Biochemist: The target is a Pellino RING domain-containing protein from Ecdysozoa.

Target sequence: MLTKHHLERQIDELNAGRPQCPVGLNTLVIPRKVTLRINEKQQPYVYLKCGHVQGHHDWGQDKDSPGARRCPMCLEVGPVVTLIVGIEPAFYVDNGPPTFVFNPCGHMASEKTVKYWASVPIPHGTNGFDAMCPFCATPLSGYPGYAKLIFQDNVD

Starting minibinder: PPPEEERAYYEHRREVFEKWYEQLTKYGGGDDDLMREFKEVLKTADDEESMAELYELLYLILERAAQ

The two are predicted to dock like this:
Amino acid sequence: MLTKHHLERQIDELNAGRPQCPVGLNTLVIPRKVTLRINEKQQPYVYLKCGHVQGHHDWGQDKDSPGARRCPMCLEVGPVVTLIVGIEPAFYVDNGPPTFVFNPCGHMASEKTVKYWASVPIPHGTNGFDAMCPFCATPLSGYPGYAKLIFQDNVD
Amino acid sequence: PPPEEERAYYEHRREVFEKWYEQLTKYGGGDDDLMREFKEVLKTADDEESMAELYELLYLILERAAQ
Repeated sequence: MLTKHHLERQIDELNAGRPQCPVGLNTLVIPRKVTLRINEKQQPYVYLKCGHVQGHHDWGQDKDSPGARRCPMCLEVGPVVTLIVGIEPAFYVDNGPPTFVFNPCGHMASEKTVKYWASVPIPHGTNGFDAMCPFCATPLSGYPGYAKLIFQDNVD
Repeated sequence: PPPEEERAYYEHRREVFEKWYEQLTKYGGGDDDLMREFKEVLKTADDEESMAELYELLYLILERAAQ
């Protein structure tokens, strides 16, 4: 599909920027296929409060709150999840780059796409407050239900 | 014949729509014509045509819910 190829091209452009884990200094790889097998050290994770993208590491681990970690960039404590590409082209409302992420599932999408789905009311209808990620039908958490991704590029 | 990667791709897309169906029924959408048609298409969905039909049905259901 033209839309699927456009998404793959945009993921390739993000990877061409060689995003880096600020702790381990290793290059991260954003997978563009559902069944992609990647090196665990290359797997990108996102801090959902701030949007910073990092690799797998143990820095900032909170023993009392599994799944919560201190971000080495902003020092905020919060949830960290795997960064996942949403593979379904029809859920994207534009051709913008996937530089935003849904909270809490970790699915990437364009700014316009996350804003659209965060504003869509759900069938239980009262006040329209349970917006969902279209890629997994998980209710969005927090306000506004998404974050802007912040990559740490190292082009040396 | 489709490769294993293509089969996994459509299986994943169908699983996403199954999760949508679960959420929609949980929040009161279970027994009308749109929801029944969504469920019927979902039972056999395995190609681009059936996925496009599921998208249309989903957007119609969500648009109705927004009223």

Structural biologist: All structures and binding changes here are computed predictions, not laboratory measurements.

Biochemist: What does the binder replacement E48M do?

Structural biologist: E48, in helix 3, has no consistent contact with the target. The mutant ranks lower than the starting design, which remains the parent sequence. It cannot be placed reliably on the target, so contacts offer no explanation.

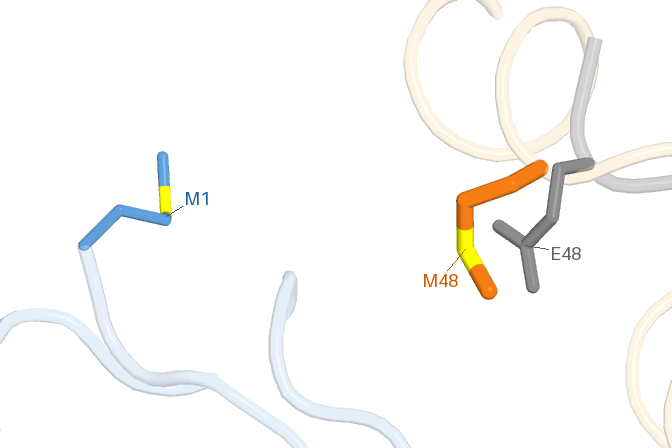
E48M with target M1, showing the old side chain in gray, the new one in orange and the target residue in blue. Each close-up shows one of several predicted models, with close polar atoms joined by dashes; a bond that most other predictions lack is treated as absent in the text.

Biochemist: What about V16I/A66S?

Structural biologist: V16 in helix 1 rests against target F135, and A66 in helix 3 against target P121. The pair gives a large predicted gain and becomes the parent sequence. I16 reaches target F91 as well as F135, while S66 has no lasting partner. Binder Q23 loses its hydrogen bond to the target's A137 backbone, and binder L24 and L62 leave target P123 and W117, respectively. Isoleucine's extra carbon may fill space between the aromatic rings, though this mutant alone cannot separate the replacements.

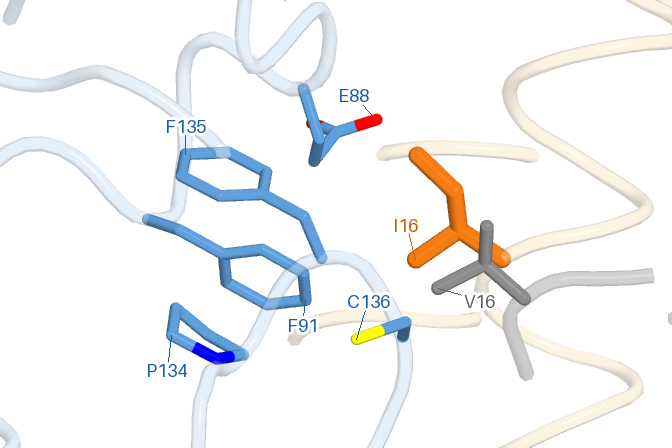
V16I with target F91, P134 and F135.

Biochemist: And L24D/L58V?

Structural biologist: Binder L24 now has no regular partner, while L58 in helix 3 leans on target F91. This mutant comes out far behind in the prediction, with no dependable binding arrangement. Aspartate could destabilize helix 1, or valine could be too short to cover F91.

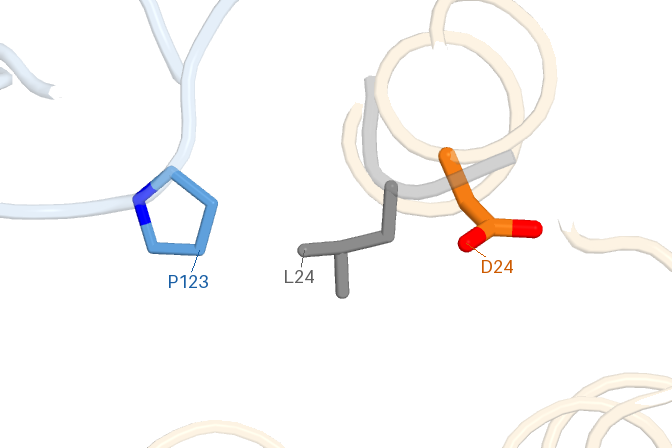
L24D overlaid on the parent's pose, with target P123.

Biochemist: How does Q23L fare?

Structural biologist: Q23, in helix 1, lies against target M132. The mutant is expected to be a stronger binder, and L23 joins the parent sequence. Leucine touches the same methionine, so the likely benefit is a better chemical match: a nonpolar side chain, well suited to a helix, replaces a polar amide beside a hydrophobic partner.

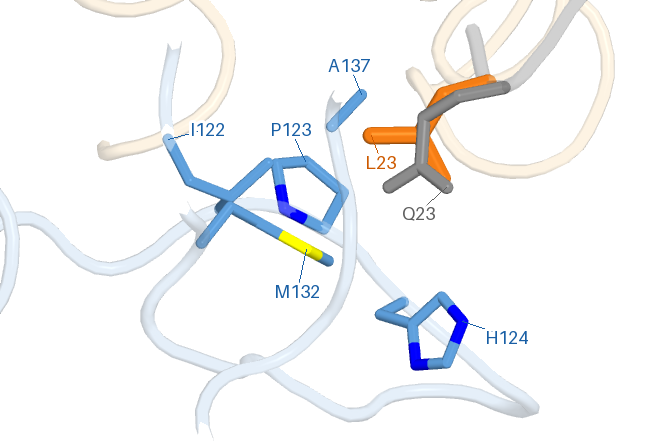
Q23L with target P123, M132 and A137.

Biochemist: What happens with K19L?

Structural biologist: K19, a helical turn earlier, contacts target C136. The replacement is predicted to be very damaging. The binder's placement becomes uncertain, leaving the cause unclear. Lysine may suit this spot because its carbon chain can touch the target while its charged tip stays in water.

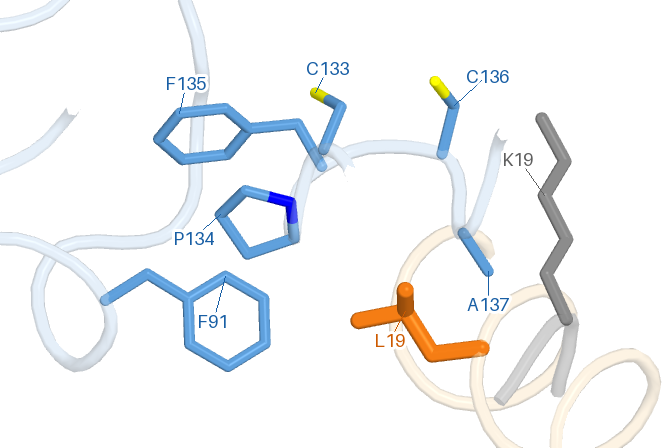
K19L overlaid on the parent's pose, with target F135, C136 and A137.

Biochemist: What about Y27E?

Structural biologist: Y27, at the end of helix 1, lies along target P123, H124 and G125. The mutant ranks lower. Glutamate still touches P123 and H124 and hydrogen-bonds to the G125 backbone, while binder L23 gains target A137 and binder L62 gains target W117. These additions apparently cannot make up for exchanging a broad aromatic surface for a charge that is costly to remove from water.

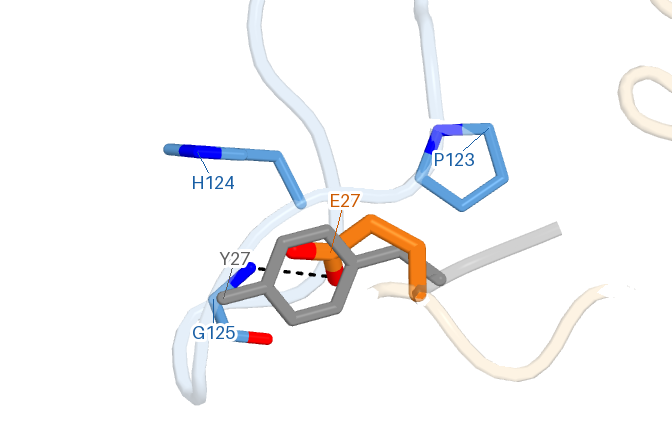
Y27E with target P123, H124 and G125.

Biochemist: And the combination I16V/Y27E?

Structural biologist: Binder I16 touches target F91 and F135, and Y27 covers target P123 to G125. The predicted loss is large, greater than for Y27E alone. V16 still meets both rings and E27 repeats its backbone hydrogen bond; binder R13 and L62 pick up target I87 and W117, respectively. The comparison suggests that isoleucine fits more snugly than valine, even with the same partners.

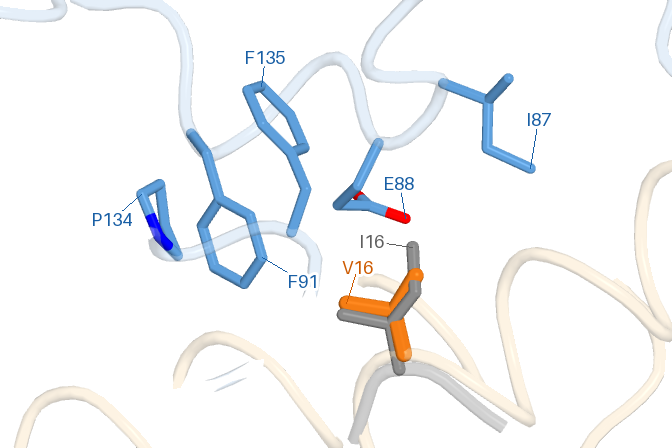
I16V with target F91, P134 and F135.

Biochemist: What does H12R do?

Structural biologist: H12, in helix 1, sits against the target's loop residues V34 and I87. The mutant is expected to be a much weaker binder. Arginine keeps only I87, binder Y9 loses I87, and binder Y27 trades target G125 for F129. A long, charged side chain probably fits poorly beside these hydrophobic residues and may shift the helix.

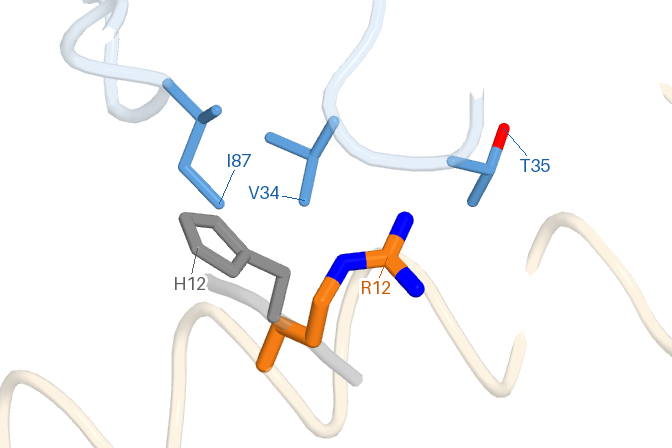
H12R with target V34, T35 and I87.

Biochemist: How about Y9V/Y27F?

Structural biologist: Y9, early in helix 1, contacts target K4 and I87, while Y27 meets target P123 to G125. This pair ranks far lower, and no trustworthy complex emerges. Removing a ring at one end of the helix and a hydroxyl at the other might loosen both ends, but their shares are unknown.

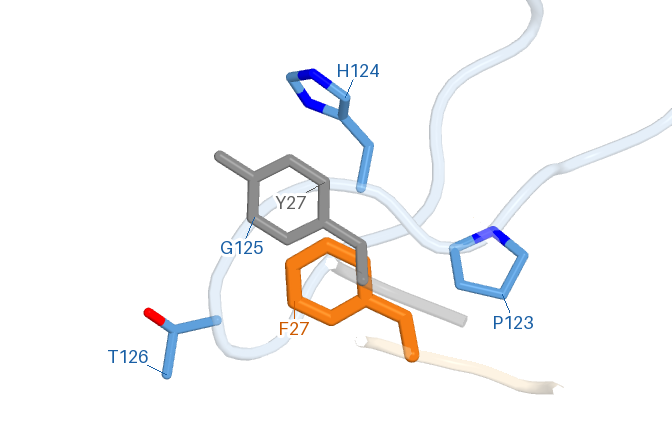
Y27F with target P123, H124 and G125.

Biochemist: What comes of D31E/M51I?

Structural biologist: D31, in a binder loop, has no persistent target contact, and M51 in helix 3 only grazes target E88. The result is a large predicted loss. The contacts are essentially unchanged and do not explain it; an effect on the binder's own fold is one possibility.

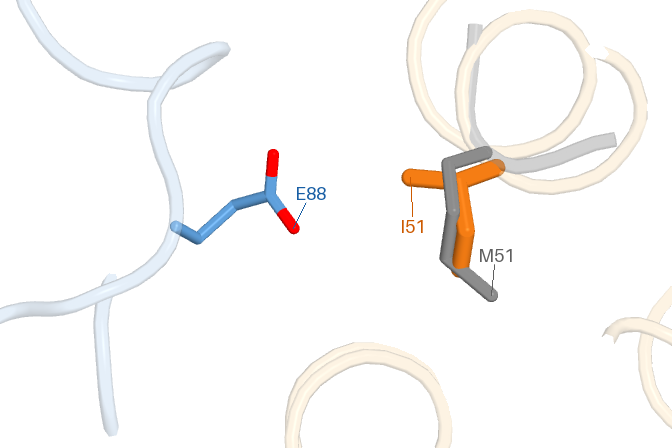
M51I with target E88.

Biochemist: And F17M/A65I?

Structural biologist: F17 in helix 1 presses against target E88 and F91, and A65 in helix 3 against target P123. Together the replacements are predicted to be highly damaging. M17 retains only F91, and I65 merely brushes target P121 and P123. Binder Y59 gains target Y116, W117 and a hydrogen bond to the A90 backbone, but binder K19, W20 and Y27 lose target C136, A137 and G125, respectively. The missing ring or the added bulk may tilt helix 1 away.

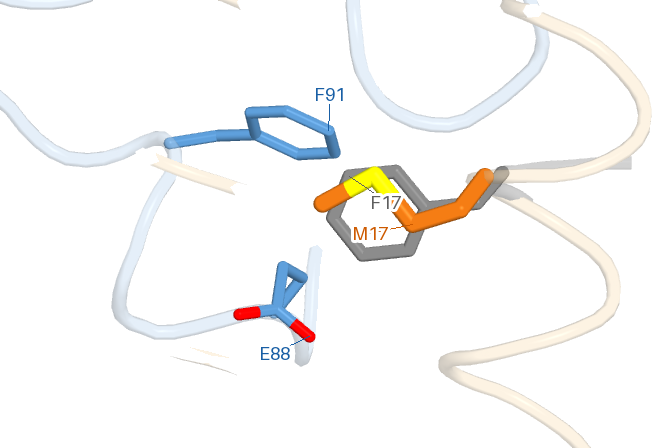
F17M with target E88 and F91.

Biochemist: What about A8D/G28S?

Structural biologist: A8 in helix 1 lightly touches target V34, and G28 in the following loop skims target P123. The mutant falls far behind in the prediction. Neither new residue holds a target contact. Charge near the hydrophobic valine could be unfavorable, or the loop could need glycine's flexibility, but such faint contacts settle little.

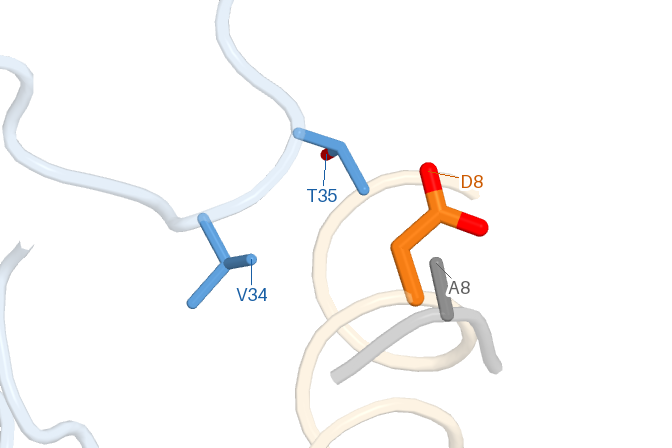
A8D with target V34 and T35.

Biochemist: How does F17V/L24A fare?

Structural biologist: Binder F17 lies against target E88 and F91, while L24 just reaches target P123. Much weaker binding is expected, and the binder has no well-defined position on the target. Both replacements remove hydrophobic bulk, which could leave gaps at the interface or within the binder.

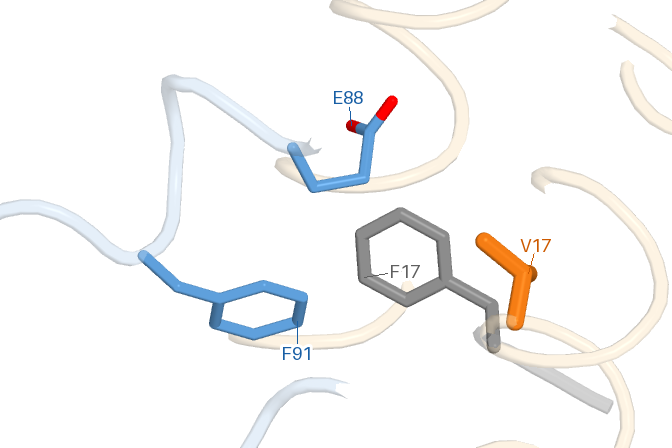
F17V with target E88 and F91.

Biochemist: What happens with L23H/L62F?

Structural biologist: Binder L23 contacts target M132, and L62 in helix 3 contacts target I122. The mutant ranks far lower. H23 keeps M132, adds target A137 and hydrogen-bonds to the target's P123 backbone, while F62 touches target W117 and I122. However, binder Y9 loses target I87 and binder Y27 loses P123. Accommodating the new rings may disturb the fit elsewhere.

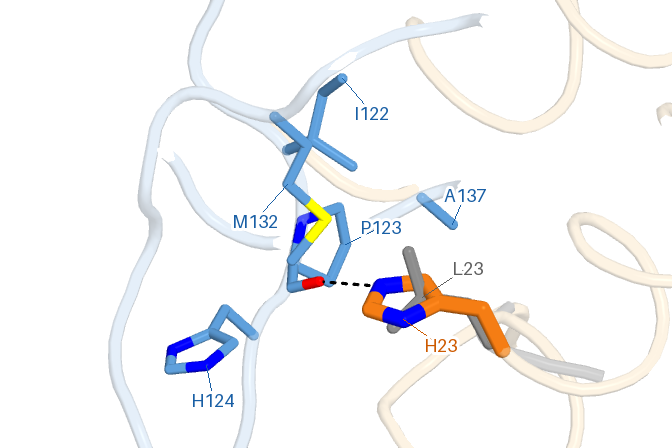
L23H with target P123, M132 and A137.

Biochemist: And Y9R/L23R?

Structural biologist: Binder Y9 rests on target K4 and I87, and L23 on target M132. There is a large predicted loss, with no reliable arrangement to inspect. Both arginines would bring charge to hydrophobic partners, and R9 might also repel K4, so either could be responsible.

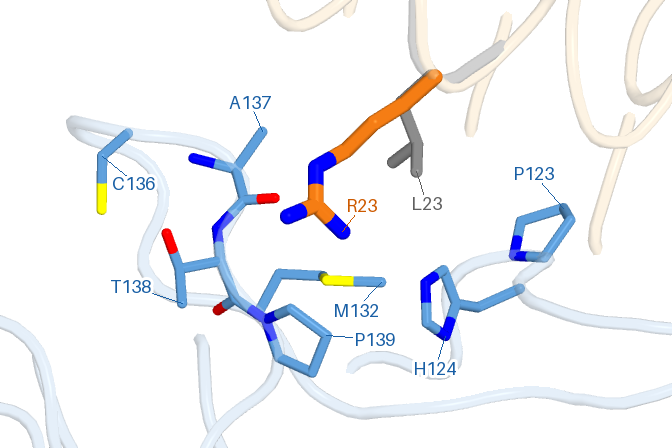
L23R overlaid on the parent's pose, with target H124, M132 and A137.

Biochemist: What does H12N do?

Structural biologist: Binder H12 contacts target V34 and I87. Asparagine is predicted to be tolerated, ranking about level, and the parent sequence keeps histidine. N12 touches both partners only lightly, and binder R13 takes over from Y9 against I87. Close packing at position 12 therefore seems dispensable, suggesting that arginine's problem is its length or charge.

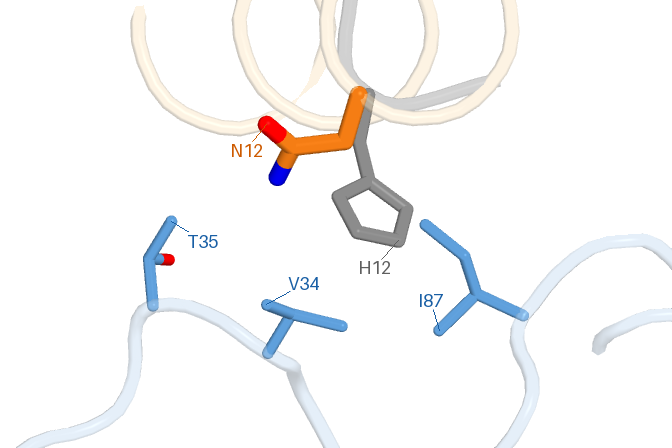
H12N with target V34, T35 and I87.

Biochemist: How about Y27F/L62M?

Structural biologist: Binder Y27 spans target P123 to G125, and L62 meets target I122. This pair comes out far behind in the prediction. F27 keeps P123 and H124 but loses G125, while M62 keeps I122 and adds target W117. The tyrosine hydroxyl may matter, although neither mutant containing Y27F isolates it, and methionine's flexibility could also carry a cost.

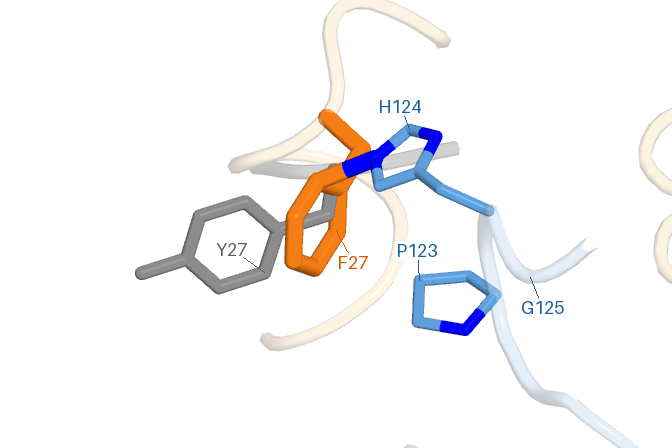
Y27F with target P123, H124 and G125.

Biochemist: And Y27W?

Structural biologist: The binder's tyrosine again starts against target P123, H124 and G125. With tryptophan, the mutant is expected to be a weaker binder. W27 retains only P123, so aromatic character alone seems insufficient; the larger ring system probably matches this strand less well.

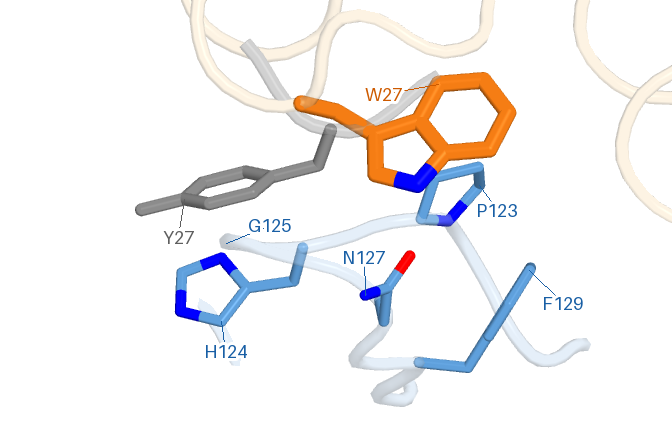
Y27W with target P123, H124, G125 and F129.

Biochemist: Which design ranks highest overall?

Structural biologist: V16I/Q23L/A66S, which ranks far above the start and has a confidently predicted interface.

Its sequence: PPPEEERAYYEHRREIFEKWYELLTKYGGGDDDLMREFKEVLKTADDEESMAELYELLYLILERASQ

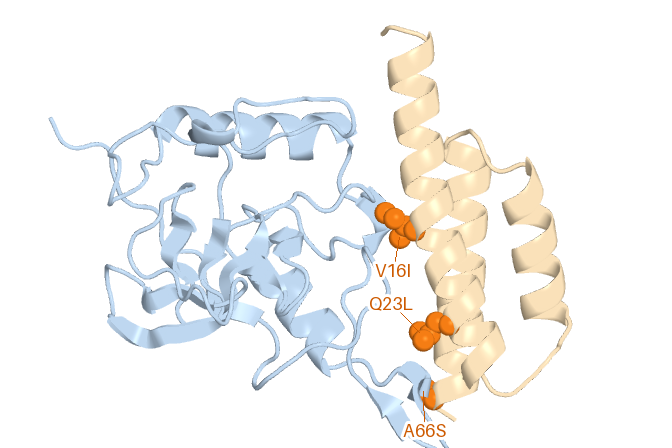
The final complex, with the target pale blue, the binder pale orange and the V16I/Q23L/A66S side chains as orange spheres.

Biochemist: What does this target want from a binder?

Structural biologist: The predictions favor a helix presenting a closely fitted hydrophobic face. At its center, binder I16 and F17 meet target F91, with I16 also reaching F135. Binder W20 lies among target W117, I122, M132, P134 and A137 and hydrogen-bonds to the P134 backbone. Binder E5 and R13 form salt bridges with target K33 and E88, respectively. From helix 3, Y55 and L58 help cover F91, L62 meets target I122 and A65 meets target P123. E5, R13, W20 and Y55 are never varied, so their roles rest on the modelled structure alone.

The clearest predicted preferences on the binder are isoleucine over valine at 16, lysine over leucine at 19, leucine over glutamine at 23, tyrosine over glutamate or tryptophan at 27, and histidine or asparagine over arginine at 12. Paired replacements suggest, less firmly, keeping the aromatic rings at 9 and 17. The predictions discourage placing new charges against hydrophobic patches, trimming large nonpolar side chains, and trading a well-fitted surface for an extra hydrogen bond.